# Substitutions in a minibinder against a ProQ/FINO family protein

The target is a ProQ/FINO family protein from Arsenophonus, possibly a single domain of it. The binder is a helical miniprotein of 93 residues.

Target sequence: LESPKPLKVGIGKDIRKMIAEKGLDIPNSQISTGLMAYTQTEAYQKSLVEFSSRFNLDGLVDGEVTDKQRERAKKKLDELQASK

Starting binder: SLDELFEAVDEMFDQEDSEEMQRRHRELVVRAIRIDNPGLSEARARRLARLELRVAQRHARRAAARPGAGSARSLLEFLLPFRSDLEAEIRRQ

Predicted starting complex, target first:
Amino acid sequence: LESPKPLKVGIGKDIRKMIAEKGLDIPNSQISTGLMAYTQTEAYQKSLVEFSSRFNLDGLVDGEVTDKQRERAKKKLDELQASK
Amino acid sequence: SLDELFEAVDEMFDQEDSEEMQRRHRELVVRAIRIDNPGLSEARARRLARLELRVAQRHARRAAARPGAGSARSLLEFLLPFRSDLEAEIRRQ
């Protein structure tokens, strides 16, 4: 199974546009809340530890995961795994 | 505006999960709900925001990595069930 990859900074605006283009009826609050919750998943946090790059909706590199961001993700992963 | 809303969301992206950041996120959700529902009172928007955030956290805890061609697909496979669960919960209120 493929796991998620780190998302580019600014992806929220891109997602809103994609959802509108696809004709999906998702309210704006749910897009933003869902995006934030998506980044808190164990799978997404693992991607921040695993990758040095961020990716846009086309799968192309667009930005980086800094060392500070990666360390924060490692701490989050420890917390998520400890709560199991 | 919507552009300002999503710019603020993007600024909070991958940030520390502190009490201050949680408060700022909750306020952004309230603002987004009022944009989506202009006639809704602030008190009702805050109730909906709390519900939306609670359902999202529950959904994130239950979510497992799903197969997908890229980040867009994985995100949509997360968002659509979240929307369905939230809409069902709102109807129960």
């Amino acid at each position: 199974l493929e796991s998620p990859k780190p998302l580019k900074v600014g992806i929220g605006k891109d997602i809103r546009k994609m959802i509108a283009e696809k004709g999906l009826d998702i309210p704006n609050s749910q897009i933003s809340t869902g995006l934030m919750a998506y980044t808190q998943t164990e799978a997404y946090q693992k991607s921040l530890v695993e990758f040095s790059s961020r990716f846009n909706l086309d799968g192309l590199v667009d930005g980086e995961v800094t060392d500070k961001q990666r360390e924060r993700a490692k701490k989050k992963l420890d917390e998520l795994q400890a709560s199991k | 505006s919507l552009d300002e809303l999503f710019e603020a969301v993007d600024e909070m992206f991958d940030q520390e999960d502190s009490e201050e950041m949680q408060r700022r996120h909750r306020e952004l959700v309230v603002r987004a709900i009022r944009i989506d529902n202009p006639g809704l009172s602030e008190a009702r928007a805050r109730r909906l925001a709390r519900l939306e955030l609670r359902v999202a956290q529950r959904h994130a805890r239950r979510a497992a990595a799903r197969p997908g061609a890229g980040s867009a697909r994985s995100l949509l496979e997360f968002l659509l069930p979240f929307r369905s669960d939230l809409e069902a919960e709102i109807r129960r209120q």

The site is largely helical and centres on target residues N28 to T39, with hydrophobic patches and basic side chains nearby. Every structure and outcome here is computed, and no effect on binding has been tested experimentally.

Each trial modifies the current lead, initially the starting binder. Target residues are identified as such, and all others belong to the binder.

## Trial 1: D to K at position 14, L to A at position 75

Q: Should this variant bind the target worse than the current lead?

A: No, it should bind about the same. In helix 1, D14 forms a salt bridge with target R54, whereas K14 gives this up and lies against target V9. In helix 4, L75 reaches target I15, L35 and Y38, while A75 keeps only the tyrosine. Both losses appear tolerable in this combination, and neither substitution is kept.

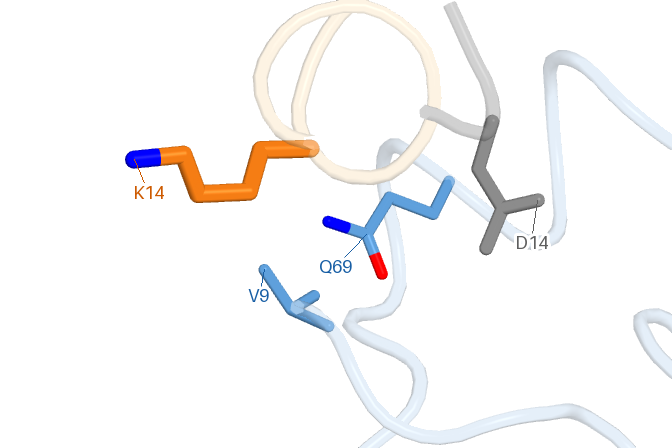
D to K at position 14 near target V9 and Q69, with the old binder overlaid on the new pose, the old side chain gray, the new one orange and target residues blue. These views use one predicted model apiece and draw its polar contacts as dashes; the text follows the consensus of the predictions, so the two can differ.

## Trial 2: D to N at position 10

Q: How does this variant fare against the current lead?

A: It is predicted to fare about equally. D10, in helix 1, only grazes target V9, G10 and K13, and N10 makes no lasting contact. The negative charge seems to contribute little in this pose, and the lead stands.

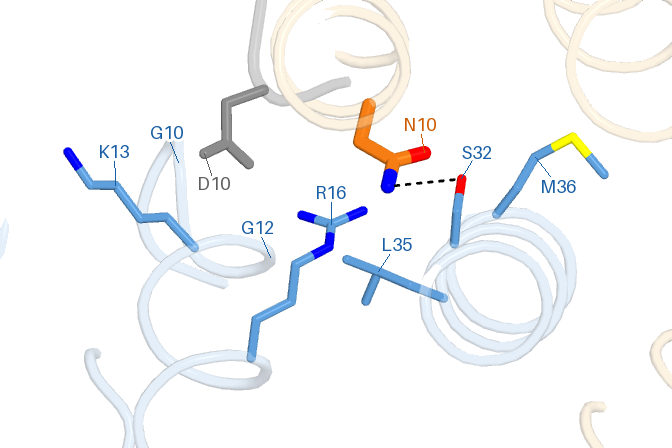
D to N at position 10, with target residues including G10, K13 and R16.

## Trial 3: E to A at position 7, D to N at position 10, F to M at position 82

Q: Do these substitutions disrupt association with the target?

A: No, predicted association is essentially unaffected. A7 loses the salt bridge from E7 to target K13, and position 10 stays marginal. In helix 4, M82 retains the contacts of F82 with target Q30 and G34, though not T33. Flexible methionine may be an adequate substitute for the ring here. Nothing is carried forward.

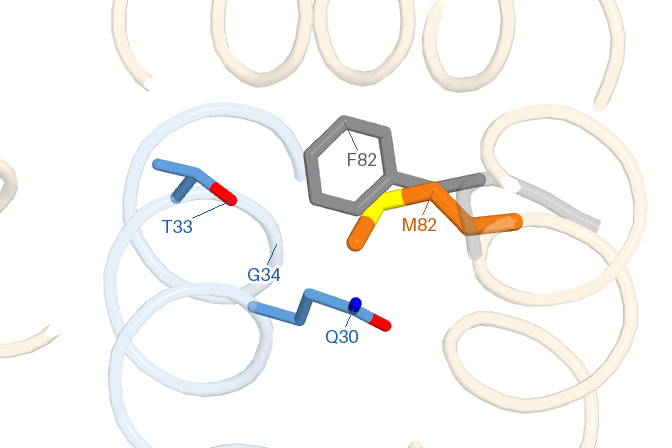
F to M at position 82, beside target Q30, T33 and G34.

## Trial 4: F to K at position 13, V to T at position 29, E to D at position 52

Q: Do these substitutions make the binder stickier?

A: No, it is predicted to be less sticky, so the lead stays. F13, in helix 1, nestles among target L7, I11, L35 and T39. K13 loses the I11 and L35 contacts and brings a positive charge near target R54, a plausible penalty.

In helix 3, E52 hydrogen-bonds to target S29, T33 and the Q30 backbone, but the shorter D52 reaches only S29. Position 29 hardly meets the target in either form. The changes at 13 and 52 could both contribute.

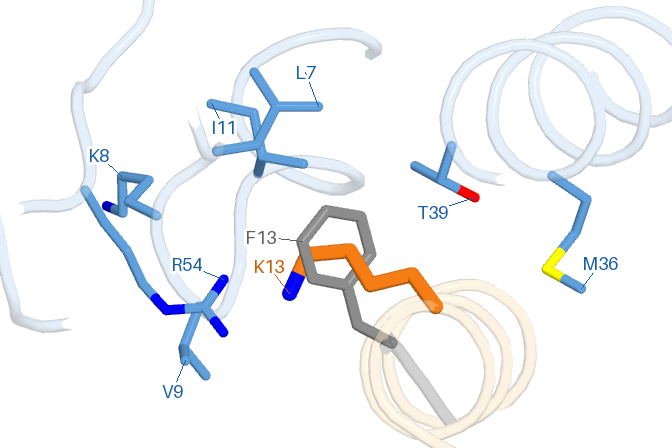
F to K at position 13, with target residues including L7, I11, T39 and R54.

## Trial 5: S to D at position 18, E to Q at position 52, A to V at position 64

Q: How do these substitutions alter recognition of the target?

A: Predicted recognition improves, and this variant becomes the current lead. A64, in helix 3, has no stable contact, whereas the larger V64 fits against target P4, Y38, T41 and A43. Q52 sheds the charge of E52 but still hydrogen-bonds to target T33 and to S29, now through its backbone. Loop position 18 stays clear of the target.

The added nonpolar contact at 64 is an attractive explanation, although the trial does not isolate it.

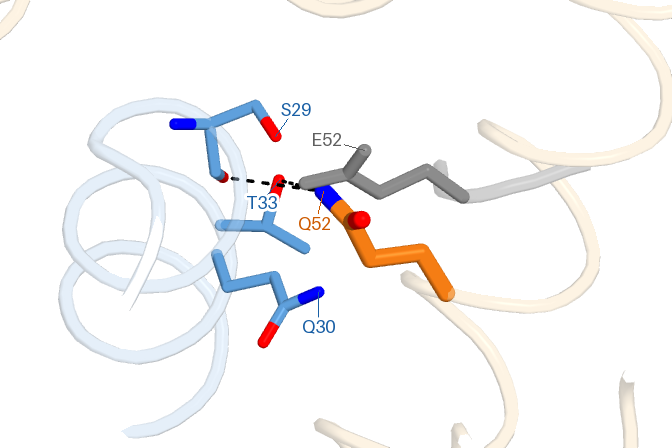
E to Q at position 52, beside target S29, Q30 and T33.

## Trial 6: H to T at position 25, Q to F at position 52, R to F at position 83

Q: Should this variant bind worse than the current lead?

A: Yes, it is expected to bind worse and is set aside. In helix 2, H25 hydrogen-bonds to target S32 and leans on M36, while T25 bonds to target Q40 instead. F52 covers target S29, Q30 and T33 but cannot make glutamine's hydrogen bonds. In helix 4, F83 trades the bond from R83 to the target's D25 backbone for wider contact, including target I19 and I31.

The binder also shifts on the target, which makes the loss hard to assign. Extra hydrophobic contact does not guarantee a better design.

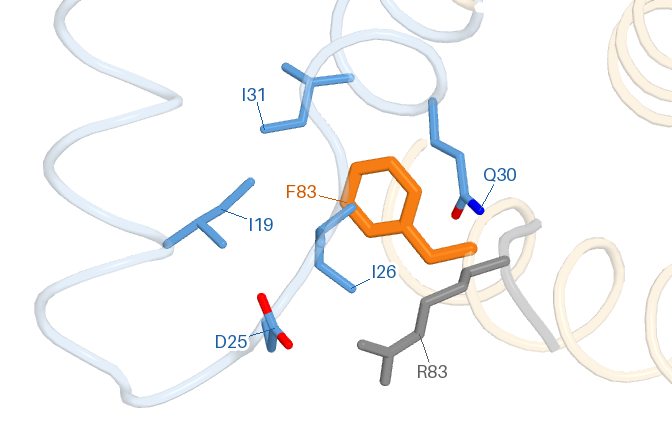
R to F at position 83, with target I19, D25, I26, Q30 and I31.

## Trial 7: Q to R at position 52, L to G at position 75

Q: How does this pair fare against the current lead?

A: It is predicted to fare far worse and is dropped. R52 loses the hydrogen bonds of Q52 and merely brushes target S29, Q30 and T33. G75 loses the contact of L75 with target I15 and scarcely reaches Y38.

Alanine is tolerated at 75 in trial 1, so lost bulk alone is an unlikely explanation. Glycine may destabilize helix 4, arginine may fit poorly at 52, or both.

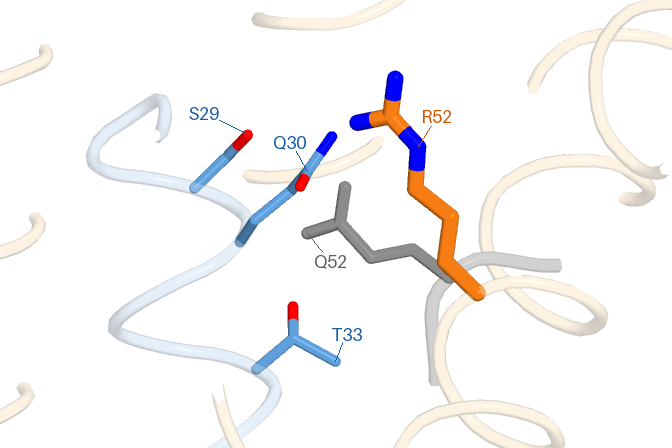
Q to R at position 52, near target S29, Q30 and T33.

## Trial 8: A to S at position 60

Q: Does this substitution disrupt association with the target?

A: Yes, predicted association is weakened, and alanine stays. A60, in helix 3, rests against target A37 and Y38. S60 gains hydrogen bonds to the backbone of target A37 and T41 but loses the tyrosine contact. Those bonds may not repay the cost of stripping water from a hydroxyl in a snug, largely nonpolar spot.

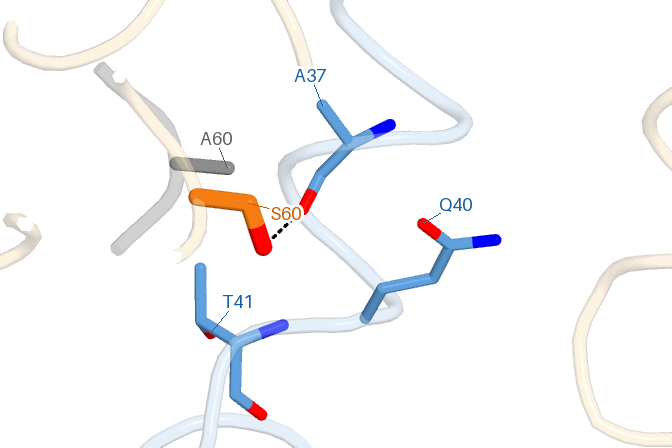
A to S at position 60 near target A37, Q40 and T41, with the old binder overlaid on the new pose.

## Trial 9: R to S at position 83

Q: Does this substitution make the binder stickier?

A: Yes, it is predicted to be stickier, and S83 enters the current lead. R83 touches target I26 and hydrogen-bonds to the backbone of target D25. Serine keeps the I26 contact and bonds to target Q30 instead. A short polar side chain may be cheaper to hold in place than a long, charged one.

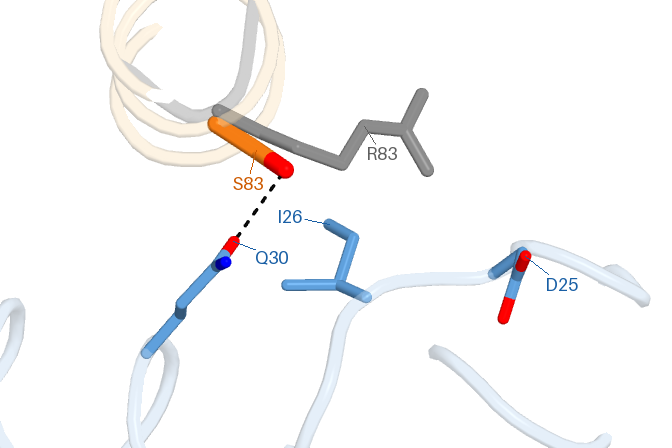
R to S at position 83, with target D25, I26 and Q30.

## Trial 10: F to Q at position 6, A to M at position 56, F to M at position 78

Q: How do these substitutions alter recognition?

A: Predicted recognition worsens, and none is kept. F6, in helix 1, spreads across target G12, R16, N28, I31 and S32. Q6 hydrogen-bonds to target R16 and touches target K13 but leaves the rest of that surface. M56 adds target G34 to alanine's contact with target T33, and M78 preserves contact with target G34 and Y38. Losing the ring at 6 is the likeliest cause, though it is not tested alone.

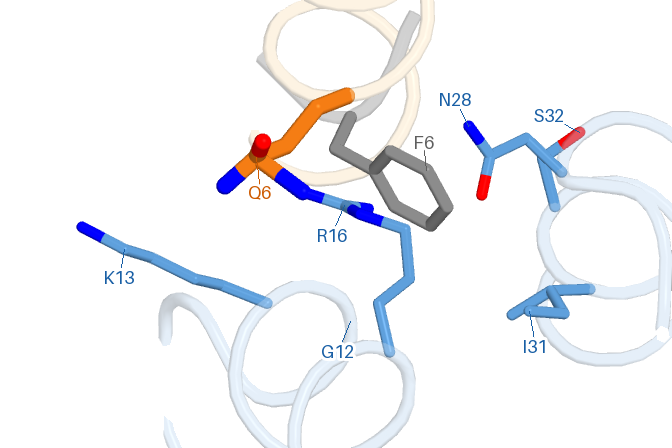
F to Q at position 6, among target G12, K13, R16, N28, I31 and S32.

## Trial 11: E to D at position 11, F to M at position 13, L to Q at position 76

Q: Should this variant bind worse than the current lead?

A: Yes, it should bind far worse, so the lead holds. L76, in helix 4, lies against target M18 and K22, which polar Q76 only skims. M13 keeps the contact of F13 with target T39 but exchanges target V9 for L35. Neither acid at 11 engages the target consistently. Weaker hydrophobic contact at 76, the missing ring at 13, or both could explain the drop.

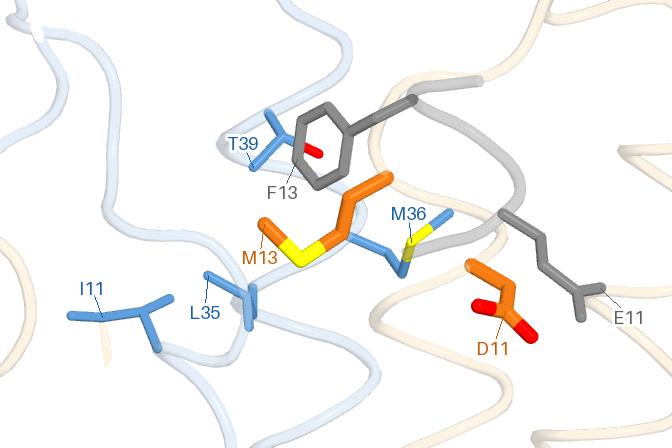
F to M at position 13 and E to D at position 11 near target I11, L35, M36 and T39, with the old binder overlaid on the new pose.

## Trial 12: Q to K at position 22, Q to N at position 52

Q: How does this pair fare against the current lead?

A: It is predicted to fare about equally, and the lead is unchanged. In helix 2, K22 touches target Q40 more firmly than Q22 does, but sits near the like charge of target K76. N52 stays against target T33 without glutamine's hydrogen bonds. Those bonds may be dispensable, or offset by gains elsewhere, such as a salt bridge from D10 to target R16.

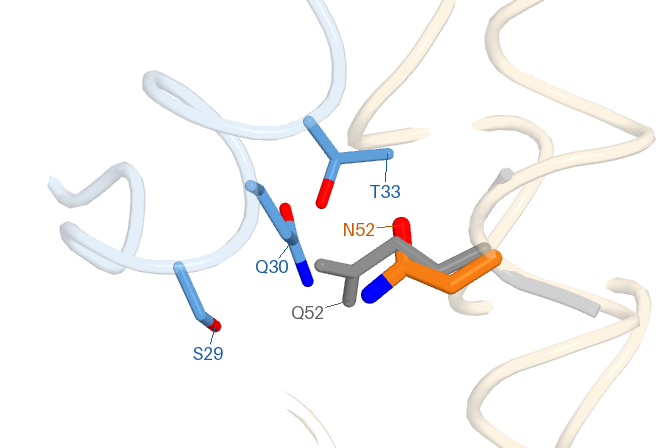
Q to N at position 52, near target S29, Q30 and T33.

## Trial 13: F to N at position 6, H to Y at position 25, A to Y at position 72

Q: Do these substitutions disrupt association with the target?

A: Yes, predicted association is severely disrupted, and the variant is discarded. Of the broad surface covered by F6, N6 retains only target R16. Y25 still meets target M36 and now hydrogen-bonds to the backbone of target S32 and T33. In helix 4, Y72 touches target L57 but loses the backbone hydrogen bond that A72 makes to it.

As in trial 10, a polar residue at 6 accompanies a loss, although the two bulky tyrosines may add to it.

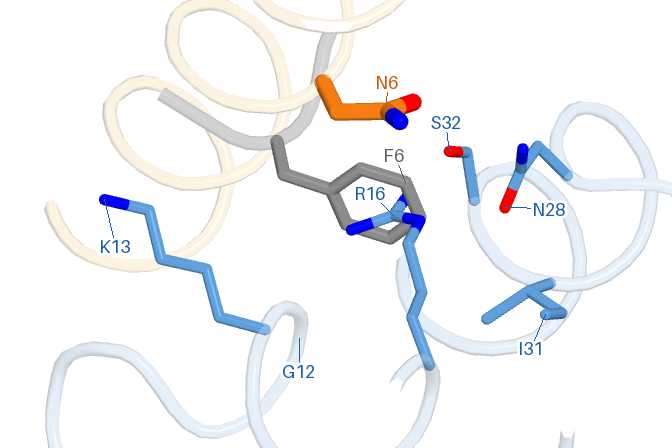
F to N at position 6, with target G12, K13, R16, N28, I31 and S32.

## Trial 14: E to D at position 27, P to A at position 81

Q: Do these substitutions make the binder stickier?

A: Yes, it is predicted to be stickier, and both enter the current lead. Neither position holds a contact with the target before or after. Elsewhere, D3 gains a hydrogen bond to target N28 and D10 a salt bridge to target R16, but both also appear in trial 12 without a net benefit.

The contacts therefore do not explain the result. Replacing proline may regularize helix 4, though its effect cannot be separated from that of D27 in helix 2.

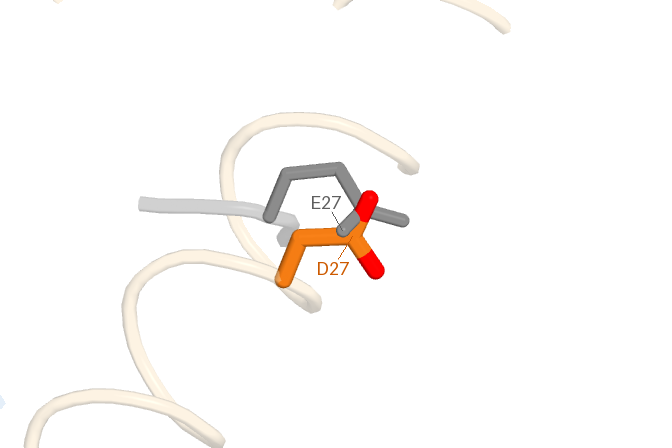
E to D at position 27, with no target residue close enough to be drawn.

## Trial 15: A to L at position 65, L to M at position 80

Q: How do these substitutions alter recognition?

A: Predicted recognition is about unchanged, and neither is adopted. In helix 3, A65 grazes target E2, and L65 adds only a faint contact with target A43. In helix 4, M80 sits more loosely against target L24 and I26 than L80 does. Both positions seem to tolerate these nonpolar exchanges.

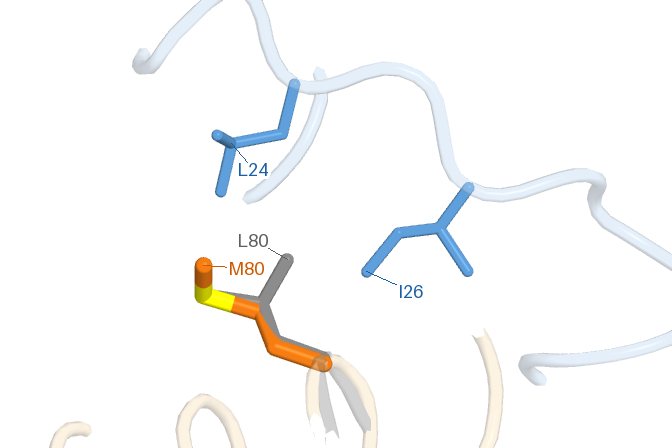
L to M at position 80, beside target L24 and I26.

## Trial 16: Q to Y at position 52, S to Q at position 83

Q: Should this variant bind worse than the current lead?

A: No, it should bind about the same, and the lead stays. Y52 touches target Q30 but gives up the hydrogen bonds to target S29 and T33. Q83 exchanges serine's bond to target Q30 for one to the target's D25 backbone, and touches target I26.

Since arginine makes these same contacts at 83, its drawback may lie in its charge or length. A ring at 52 also appears acceptable in this pairing.

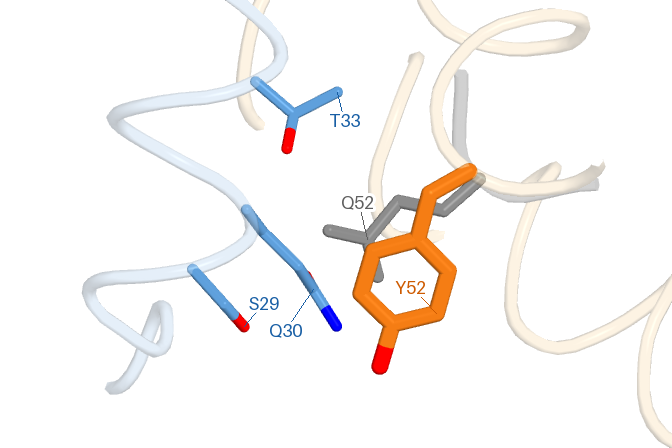
Q to Y at position 52, near target S29, Q30 and T33.

## The resulting binder

The best design is the lead from trial 14, with a confidently modelled interface and far better predicted binding than the start. It carries S to D at position 18, E to D at 27, E to Q at 52, A to V at 64, P to A at 81 and R to S at 83.

Final binder: SLDELFEAVDEMFDQEDDEEMQRRHRDLVVRAIRIDNPGLSEARARRLARLQLRVAQRHARRAVARPGAGSARSLLEFLLAFSSDLEAEIRRQ

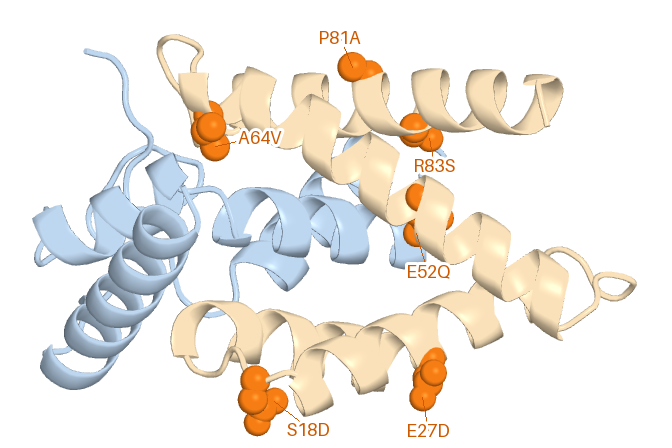
The whole final complex, with the target pale blue, the binder pale orange and the side chains that differ from the start as orange spheres.

## What this target wants from a binder

The predictions favor nonpolar contact along the target's central helix and its flanks. F6 lies by target N28, S29 and S32, F13 by target M36, and L76 by target M18, K22 and L24. Around target Y38, they favor a small nonpolar residue at 60 and, probably, valine at 64.

Neutral polar side chains suit the area around target Q30. Serine at 83 is an isolated predicted gain over arginine, and glutamine works at 52, although asparagine and tyrosine are tolerated there in combinations. Away from the interface, the predictions favor D27 and A81 as a pair.

The clearest thing to avoid is serine at 60. Polar residues at 6 or 76, lysine or methionine at 13, and arginine at 52 paired with glycine at 75 also look unfavorable, though that evidence comes from combined substitutions.